The starting design is a nanobody of 119 residues, set against an acylphosphatase from the Terrabacteria group. Its CDR3 loop lies along a target helix, while CDR2 reaches the neighbouring strands. Every structure and effect described here is a model's prediction, untested by experiment.

Target: MTHDDTTTRIHVTITGLVQGVGFRYFATTQARRYGITGWAHNRHNGSVEIEAQGQADNLRQFTRQLHKGPRWSNVEHITITEIPALANERTFIVK

Starting nanobody: QVQLVESGGGVVQPGRSLRLSCAASGFTFDNYLDGWYRQAPGKQRELVAYILSNSTIGRYADSVKGRFTISRDNSKNTMYLQMNSLKPEDTAVYYCARLSLTPSDEDYWGQGTQVTVSS

Residues are numbered sequentially along each chain, not by an antibody scheme. In CDR3, Leu99 and Leu101 rest against the target's Arg60, and Asp107 forms a salt bridge with it. The backbone of residues 100 to 102 hydrogen-bonds to target Arg60, Arg64 and His67, while Pro103 lies against Arg64, His67 and Lys68. In CDR2, Tyr50 hydrogen-bonds to target Thr6 and Thr8, and Arg59 pairs with Glu82. In the framework, Tyr37 hydrogen-bonds to target Asp57, and Asp62 sits near the like charge of target Asp5.

What happens with lysine in place of Ser55, in the nanobody's CDR2?

Result: The substitution is predicted to be harmful. Serine only grazes the target's Glu82. A positive lysine might seem a natural partner for that carboxylate, but the model finds no reliable placement for this design, so a nearby opposite charge is no guarantee of a salt bridge.

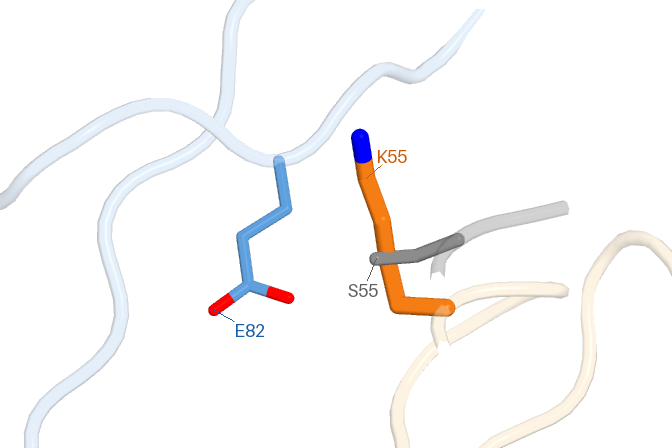
Lysine in place of Ser55 near target Glu82, with the old side chain gray, the new one orange and the target blue. Dashes in these pictures mark polar contacts in a single prediction; only those that persist from model to model count as bonds in the text.

How does CDR3 fare with leucine in place of Asp107?

Result: Affinity is expected to fall. Aspartate pairs with the target's Arg60, and leucine, though similar in size, has no charge to offer. Losing that salt bridge probably explains why the binding arrangement becomes uncertain.

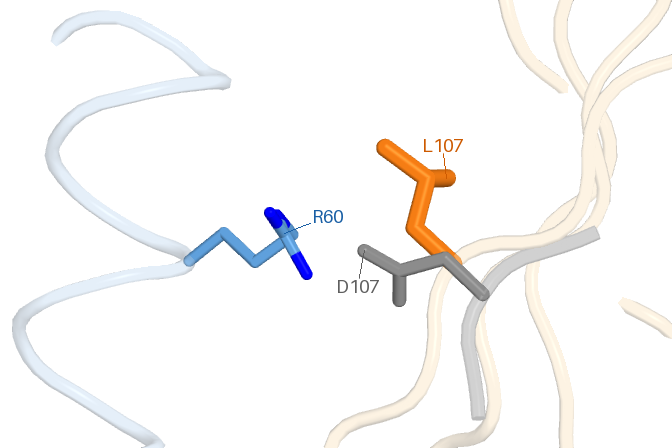
Leucine in place of Asp107, overlaid on the earlier pose beside target Arg60.

What about leucine in place of Asn54, in CDR2?

Result: This is predicted to be harmful. Asn54 has no lasting contact with the target, yet the leucine design cannot be placed with confidence. The contacts do not explain why.

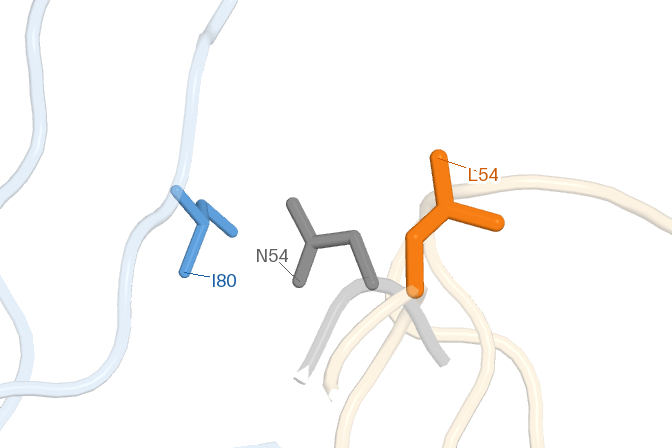
Leucine in place of Asn54, with target Ile80.

What follows from valine in place of Asn31 in CDR1, together with glutamine in place of Ser100 in CDR3?

Result: The pair is expected to reduce affinity. Asn31 brushes target Ile78, and the Ser100 backbone bonds to target Arg60 and Arg64. Glutamine keeps those backbone atoms but might shift them. With no dependable new structure, either substitution could be responsible.

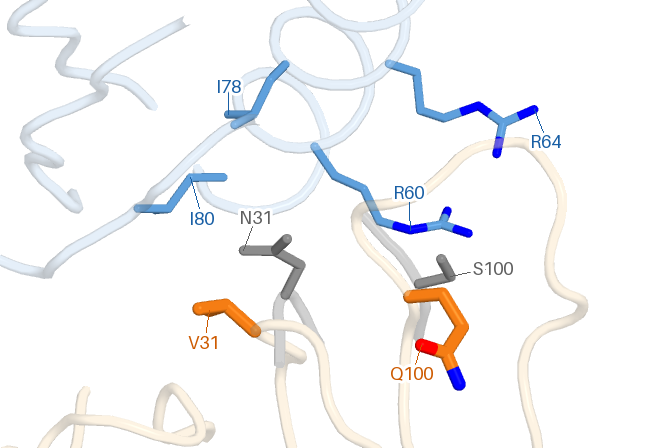
Valine in place of Asn31 and glutamine in place of Ser100, with target Arg60, Arg64, Ile78 and Ile80.

What if valine stands in place of both Leu33 in CDR1 and Leu99 in CDR3?

Result: The combination is predicted to be harmful. Leu33 just reaches target Ala56, and Leu99 leans on target Arg60. Valine is also hydrophobic but shorter, so it may fail to span these gaps, although the new geometry is too doubtful to tell.

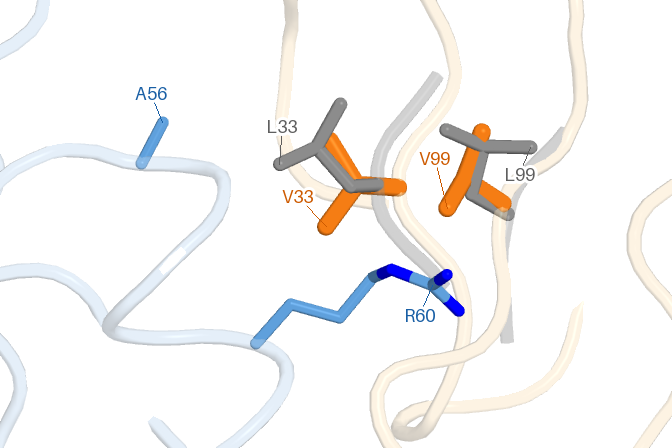
Valine in place of Leu33 and Leu99, overlaid on the earlier pose with target Ala56 and Arg60.

How about histidine in place of Tyr50 and tryptophan in place of Asp107?

Result: Reduced affinity is expected, and no clear binding mode emerges. Tyr50 bonds to target Thr8 and the Thr6 backbone and rests on Ala56; histidine has less reach. Tryptophan cannot reproduce the salt bridge to target Arg60. Either loss could matter.

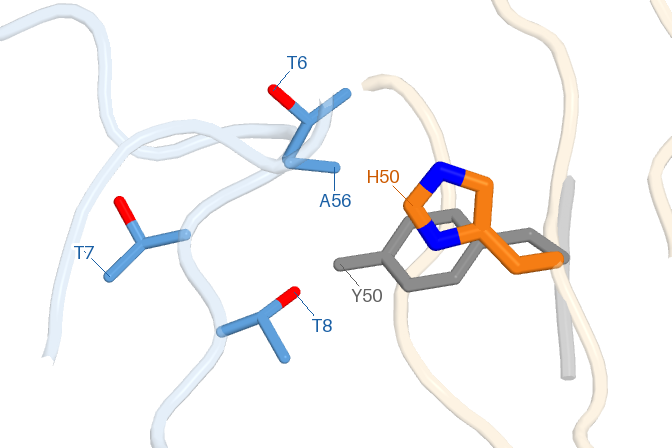
Histidine in place of Tyr50, overlaid on the earlier pose with target Thr6, Thr7, Thr8 and Ala56.

What does tryptophan do in place of both Asn54 and Ser100?

Result: Together they are predicted to be harmful. Asn54 has no steady partner, whereas Ser100 holds its backbone against target Arg60 and Arg64. A bulky ring might crowd that close approach, but the complex is poorly defined and the two effects cannot be separated.

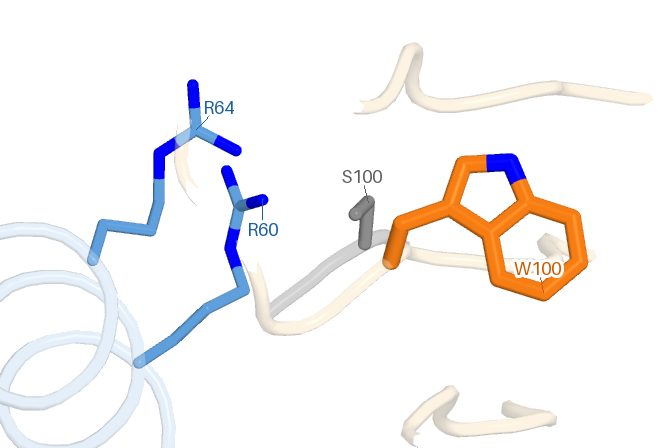
Tryptophan in place of Ser100, overlaid on the earlier pose with target Arg60 and Arg64.

Within CDR3, what comes of aspartate in place of Ser100 plus tryptophan in place of Pro103?

Result: This design is expected to have reduced affinity. An acid and an aromatic ring both look plausible beside the target's positively charged helix, yet the model cannot settle on a fit. The pair may disturb the backbone bonds of Ser100, or the seat that Pro103 occupies on target Arg64, His67 and Lys68.

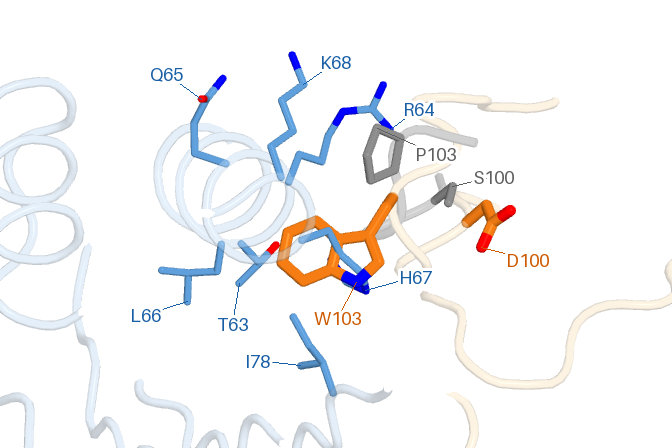
Aspartate in place of Ser100 and tryptophan in place of Pro103, overlaid on the earlier pose with target residues including Arg64, His67 and Lys68.

Back in CDR2, what about asparagine in place of Leu52?

Result: It is predicted to be harmful. Leucine lightly touches target Ile10 and Glu82, and with asparagine the nanobody's position is unresolved. Perhaps a hydrophobic side chain here supports the loop more than those faint contacts suggest.

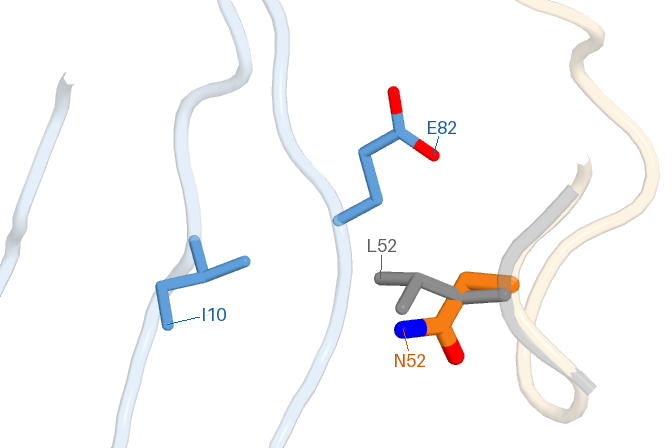
Asparagine in place of Leu52, overlaid on the earlier pose with target Ile10 and Glu82.

How does phenylalanine in place of Arg59 compare?

Result: The swap is expected to reduce affinity. Arginine both lies against target Glu82 and balances its charge. Phenylalanine supplies bulk without charge, a likely reason that no convincing complex is found.

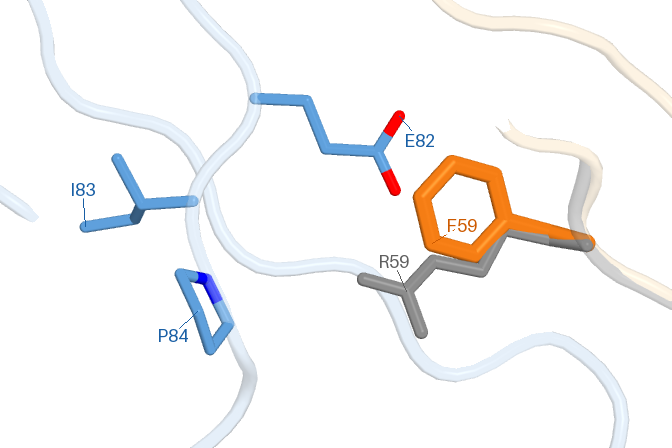
Phenylalanine in place of Arg59, overlaid on the earlier pose with target Glu82, Ile83 and Pro84.

And asparagine in place of Arg59, with valine in place of Leu99?

Result: These are predicted to be harmful, leaving the placement in doubt. Asparagine is polar but, like phenylalanine, cannot form a salt bridge with target Glu82. Valine also shortens the side chain resting on target Arg60, so neither can be blamed alone.

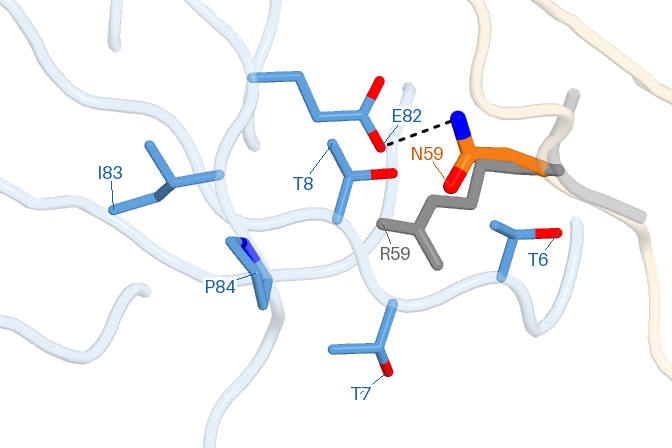
Asparagine in place of Arg59, with target residues including Thr6, Thr8 and Glu82.

What is the effect of glutamine in place of Thr102, in CDR3?

Result: Affinity is expected to drop, so the starting design remains the current lead. Threonine sits against target His67 while its backbone bonds to Arg64. The longer, more flexible glutamine may hold this turn less firmly, though its contacts cannot be read reliably.

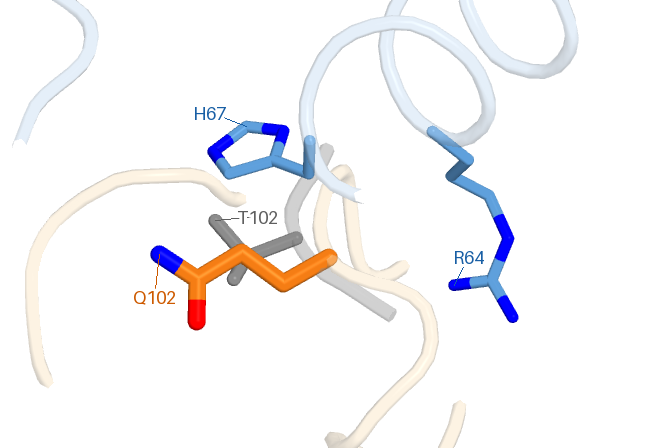
Glutamine in place of Thr102, with target Arg64 and His67.

What happens in CDR2 with leucine in place of Tyr50 and proline in place of Gly58?

Result: The pair is expected to enhance affinity greatly, and this design becomes the current lead. Leucine gives up tyrosine's hydrogen bonds and simply rests against target Thr6. Position 58 has no steady target contact before or after, though proline may stiffen the backbone.

Elsewhere, the nanobody's Leu33 now meets target Arg60, and its Ile57 meets target Glu82. Its Asp62 gains a backbone hydrogen bond to target Asp4 and is no longer close to Asp5, while its Tyr37 loses the bond to target Asp57. The smaller side chain at position 50 may let the whole surface settle differently.

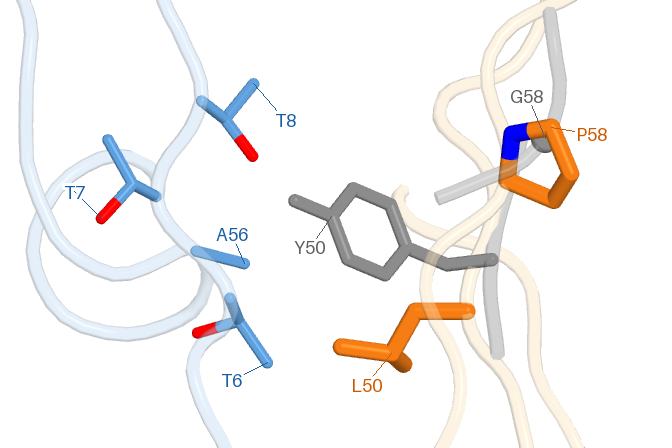
Leucine in place of Tyr50 and proline in place of Gly58, with target Thr6, Thr7, Thr8 and Ala56.

With Pro58 kept, what does tyrosine in place of Leu50 do?

Result: It is predicted to be very harmful. Leucine's contact with target Thr6 gives way to an ill-defined complex. This comparison isolates position 50: proline alone does not deliver the gain, which depends on leucine. Whether leucine also needs the proline is unknown.

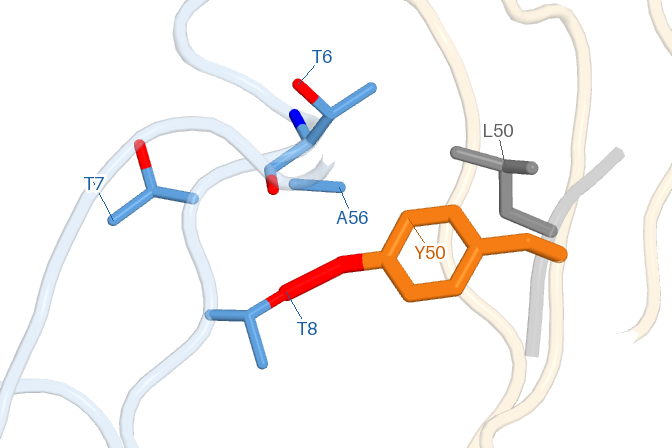
Tyrosine in place of Leu50, with target Thr6, Thr7, Thr8 and Ala56.

How does the current lead respond to arginine in place of Ser100 and tyrosine in place of Leu101?

Result: A large reduction in affinity is expected. The original residues make backbone bonds to target Arg60, Arg64 and His67, and Leu101 presses against Arg60. Arginine brings positive charge to an already positive helix, and tyrosine adds bulk. Either might account for the lack of a trustworthy fit.

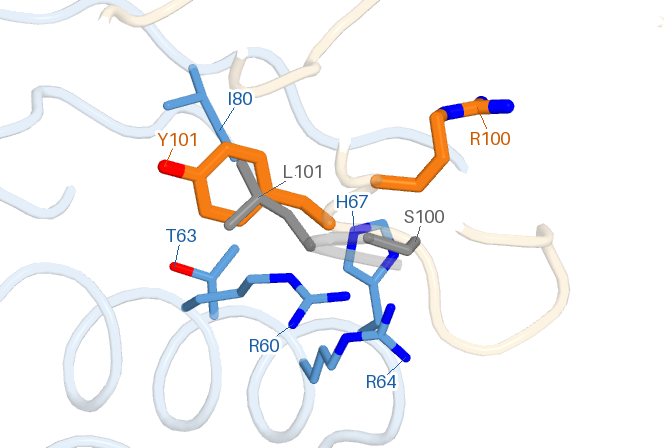
Arginine in place of Ser100 and tyrosine in place of Leu101, with target Arg60, Thr63, Arg64, His67 and Ile80.

What about threonine in place of Ile57, in CDR2?

Result: The substitution is predicted to be harmless, with about the same affinity, and is not carried forward. Isoleucine lies against target Glu82, whereas the smaller threonine only skims it. That packing therefore seems to contribute little.

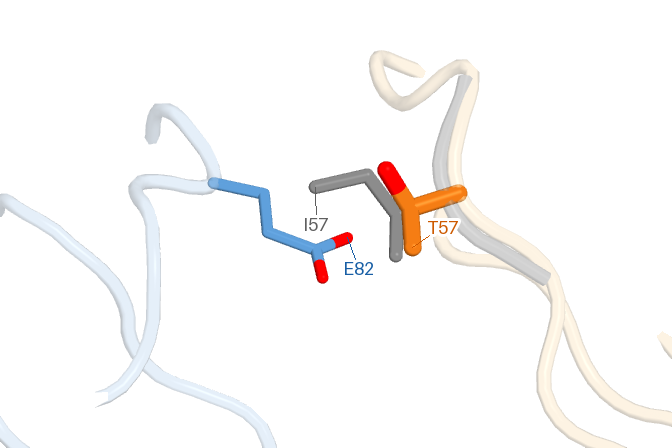
Threonine in place of Ile57, with target Glu82.

In CDR1, what follows from phenylalanine in place of Asn31?

Result: This is expected to reduce affinity sharply. Asparagine makes only glancing contact with target Ile78 and Ile80. An aromatic ring might seem suited to those hydrophobic residues, but the design has no clear docking position. Crowding or a change in loop shape is possible; the contacts do not settle it.

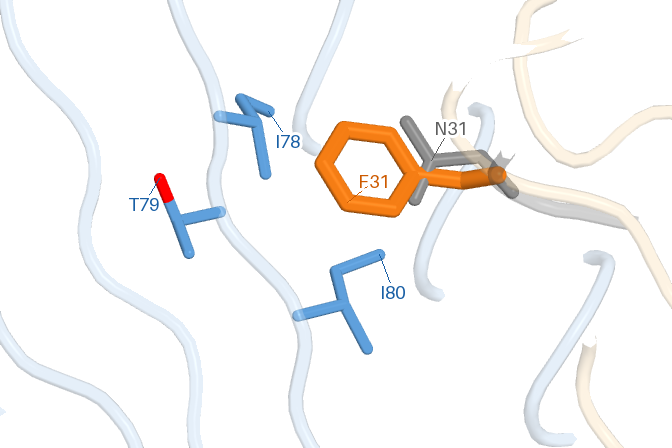
Phenylalanine in place of Asn31, with target Ile78, Thr79 and Ile80.

What if tyrosine in place of Leu50 comes with glutamine in place of Leu99?

Result: The combination is predicted to be very harmful. The leucines rest on target Thr6 and Arg60 respectively, and their replacements cannot be positioned with certainty. Tyrosine alone already causes a large predicted loss, so this says little about glutamine.

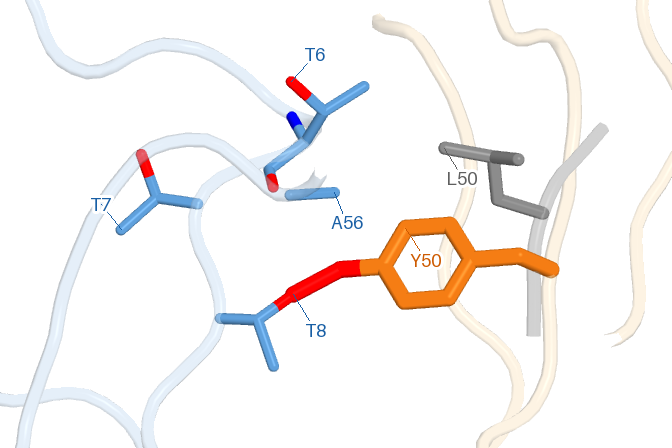
Tyrosine in place of Leu50, shown with target Thr6, Thr7, Thr8 and Ala56.

How does CDR3 fare with leucine in place of Pro103?

Result: The substitution is predicted to be very helpful, and it joins the current lead. Leucine keeps proline's packing against target Arg64, His67 and Lys68 and adds a backbone hydrogen bond to His67. Unlike proline, it has an amide hydrogen and a freer backbone, which may let the loop follow the helix more closely.

Nearby, the nanobody's Leu101 trades its backbone bond to target His67 for one to Thr63 and now also reaches Ile80. Its Leu33 loses the contact with target Arg60.

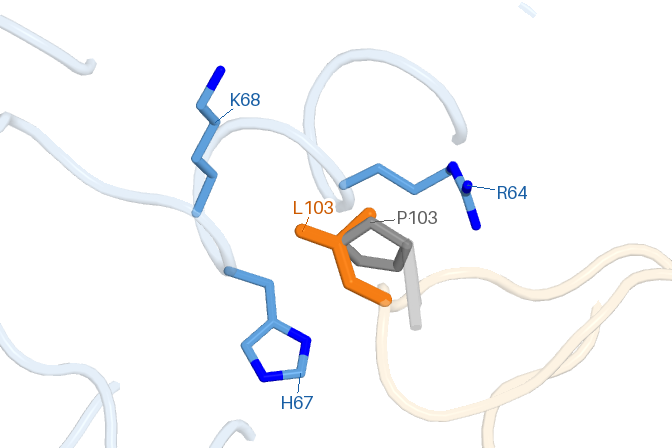
Leucine in place of Pro103, with target Arg64, His67 and Lys68.

The best design overall has leucine in place of Tyr50, proline in place of Gly58 and leucine in place of Pro103. Its interface is modelled with confidence, and its affinity is expected to be far greater than that of the starting design.

Final nanobody: QVQLVESGGGVVQPGRSLRLSCAASGFTFDNYLDGWYRQAPGKQRELVALILSNSTIPRYADSVKGRFTISRDNSKNTMYLQMNSLKPEDTAVYYCARLSLTLSDEDYWGQGTQVTVSS

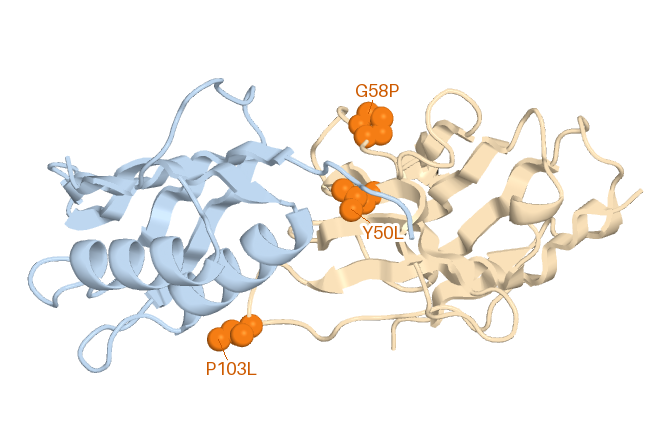
The final complex, with the target pale blue, the nanobody pale orange and the side chains that differ from the start as orange spheres.

What, then, does this target want from a binder? Along its positively charged helix, the predictions favor a CDR3 that combines aliphatic packing with backbone hydrogen bonds. Leu99 and Leu101 lie against target Arg60, with Asp107 supplying the opposite charge. The backbone from Ser100 to Leu103 bonds to target Arg60, Thr63, Arg64 and His67. Threonine is preferred to glutamine at 102, and leucine to proline at 103. Small serine is the safest choice at 100, although its replacements are only seen alongside other substitutions.

On the CDR2 side, the predictions favor leucine over tyrosine at 50, where it ends up beside Leu33 on target Ala56. Pro58 accompanies it, with no benefit of its own established. Position 59 calls for a long, positive arginine, which pairs with target Glu82 and hydrogen-bonds to Thr8 and the Thr7 backbone. The small, polar Ser55 also bonds to Glu82, while position 57 accepts either isoleucine or threonine.

The predictions argue against removing the charge from the nanobody's Arg59 or Asp107, putting lysine at 55 or putting asparagine at 52. They also disfavor phenylalanine at 31 and leucine at 54: a position with little or no target contact is not necessarily free to change.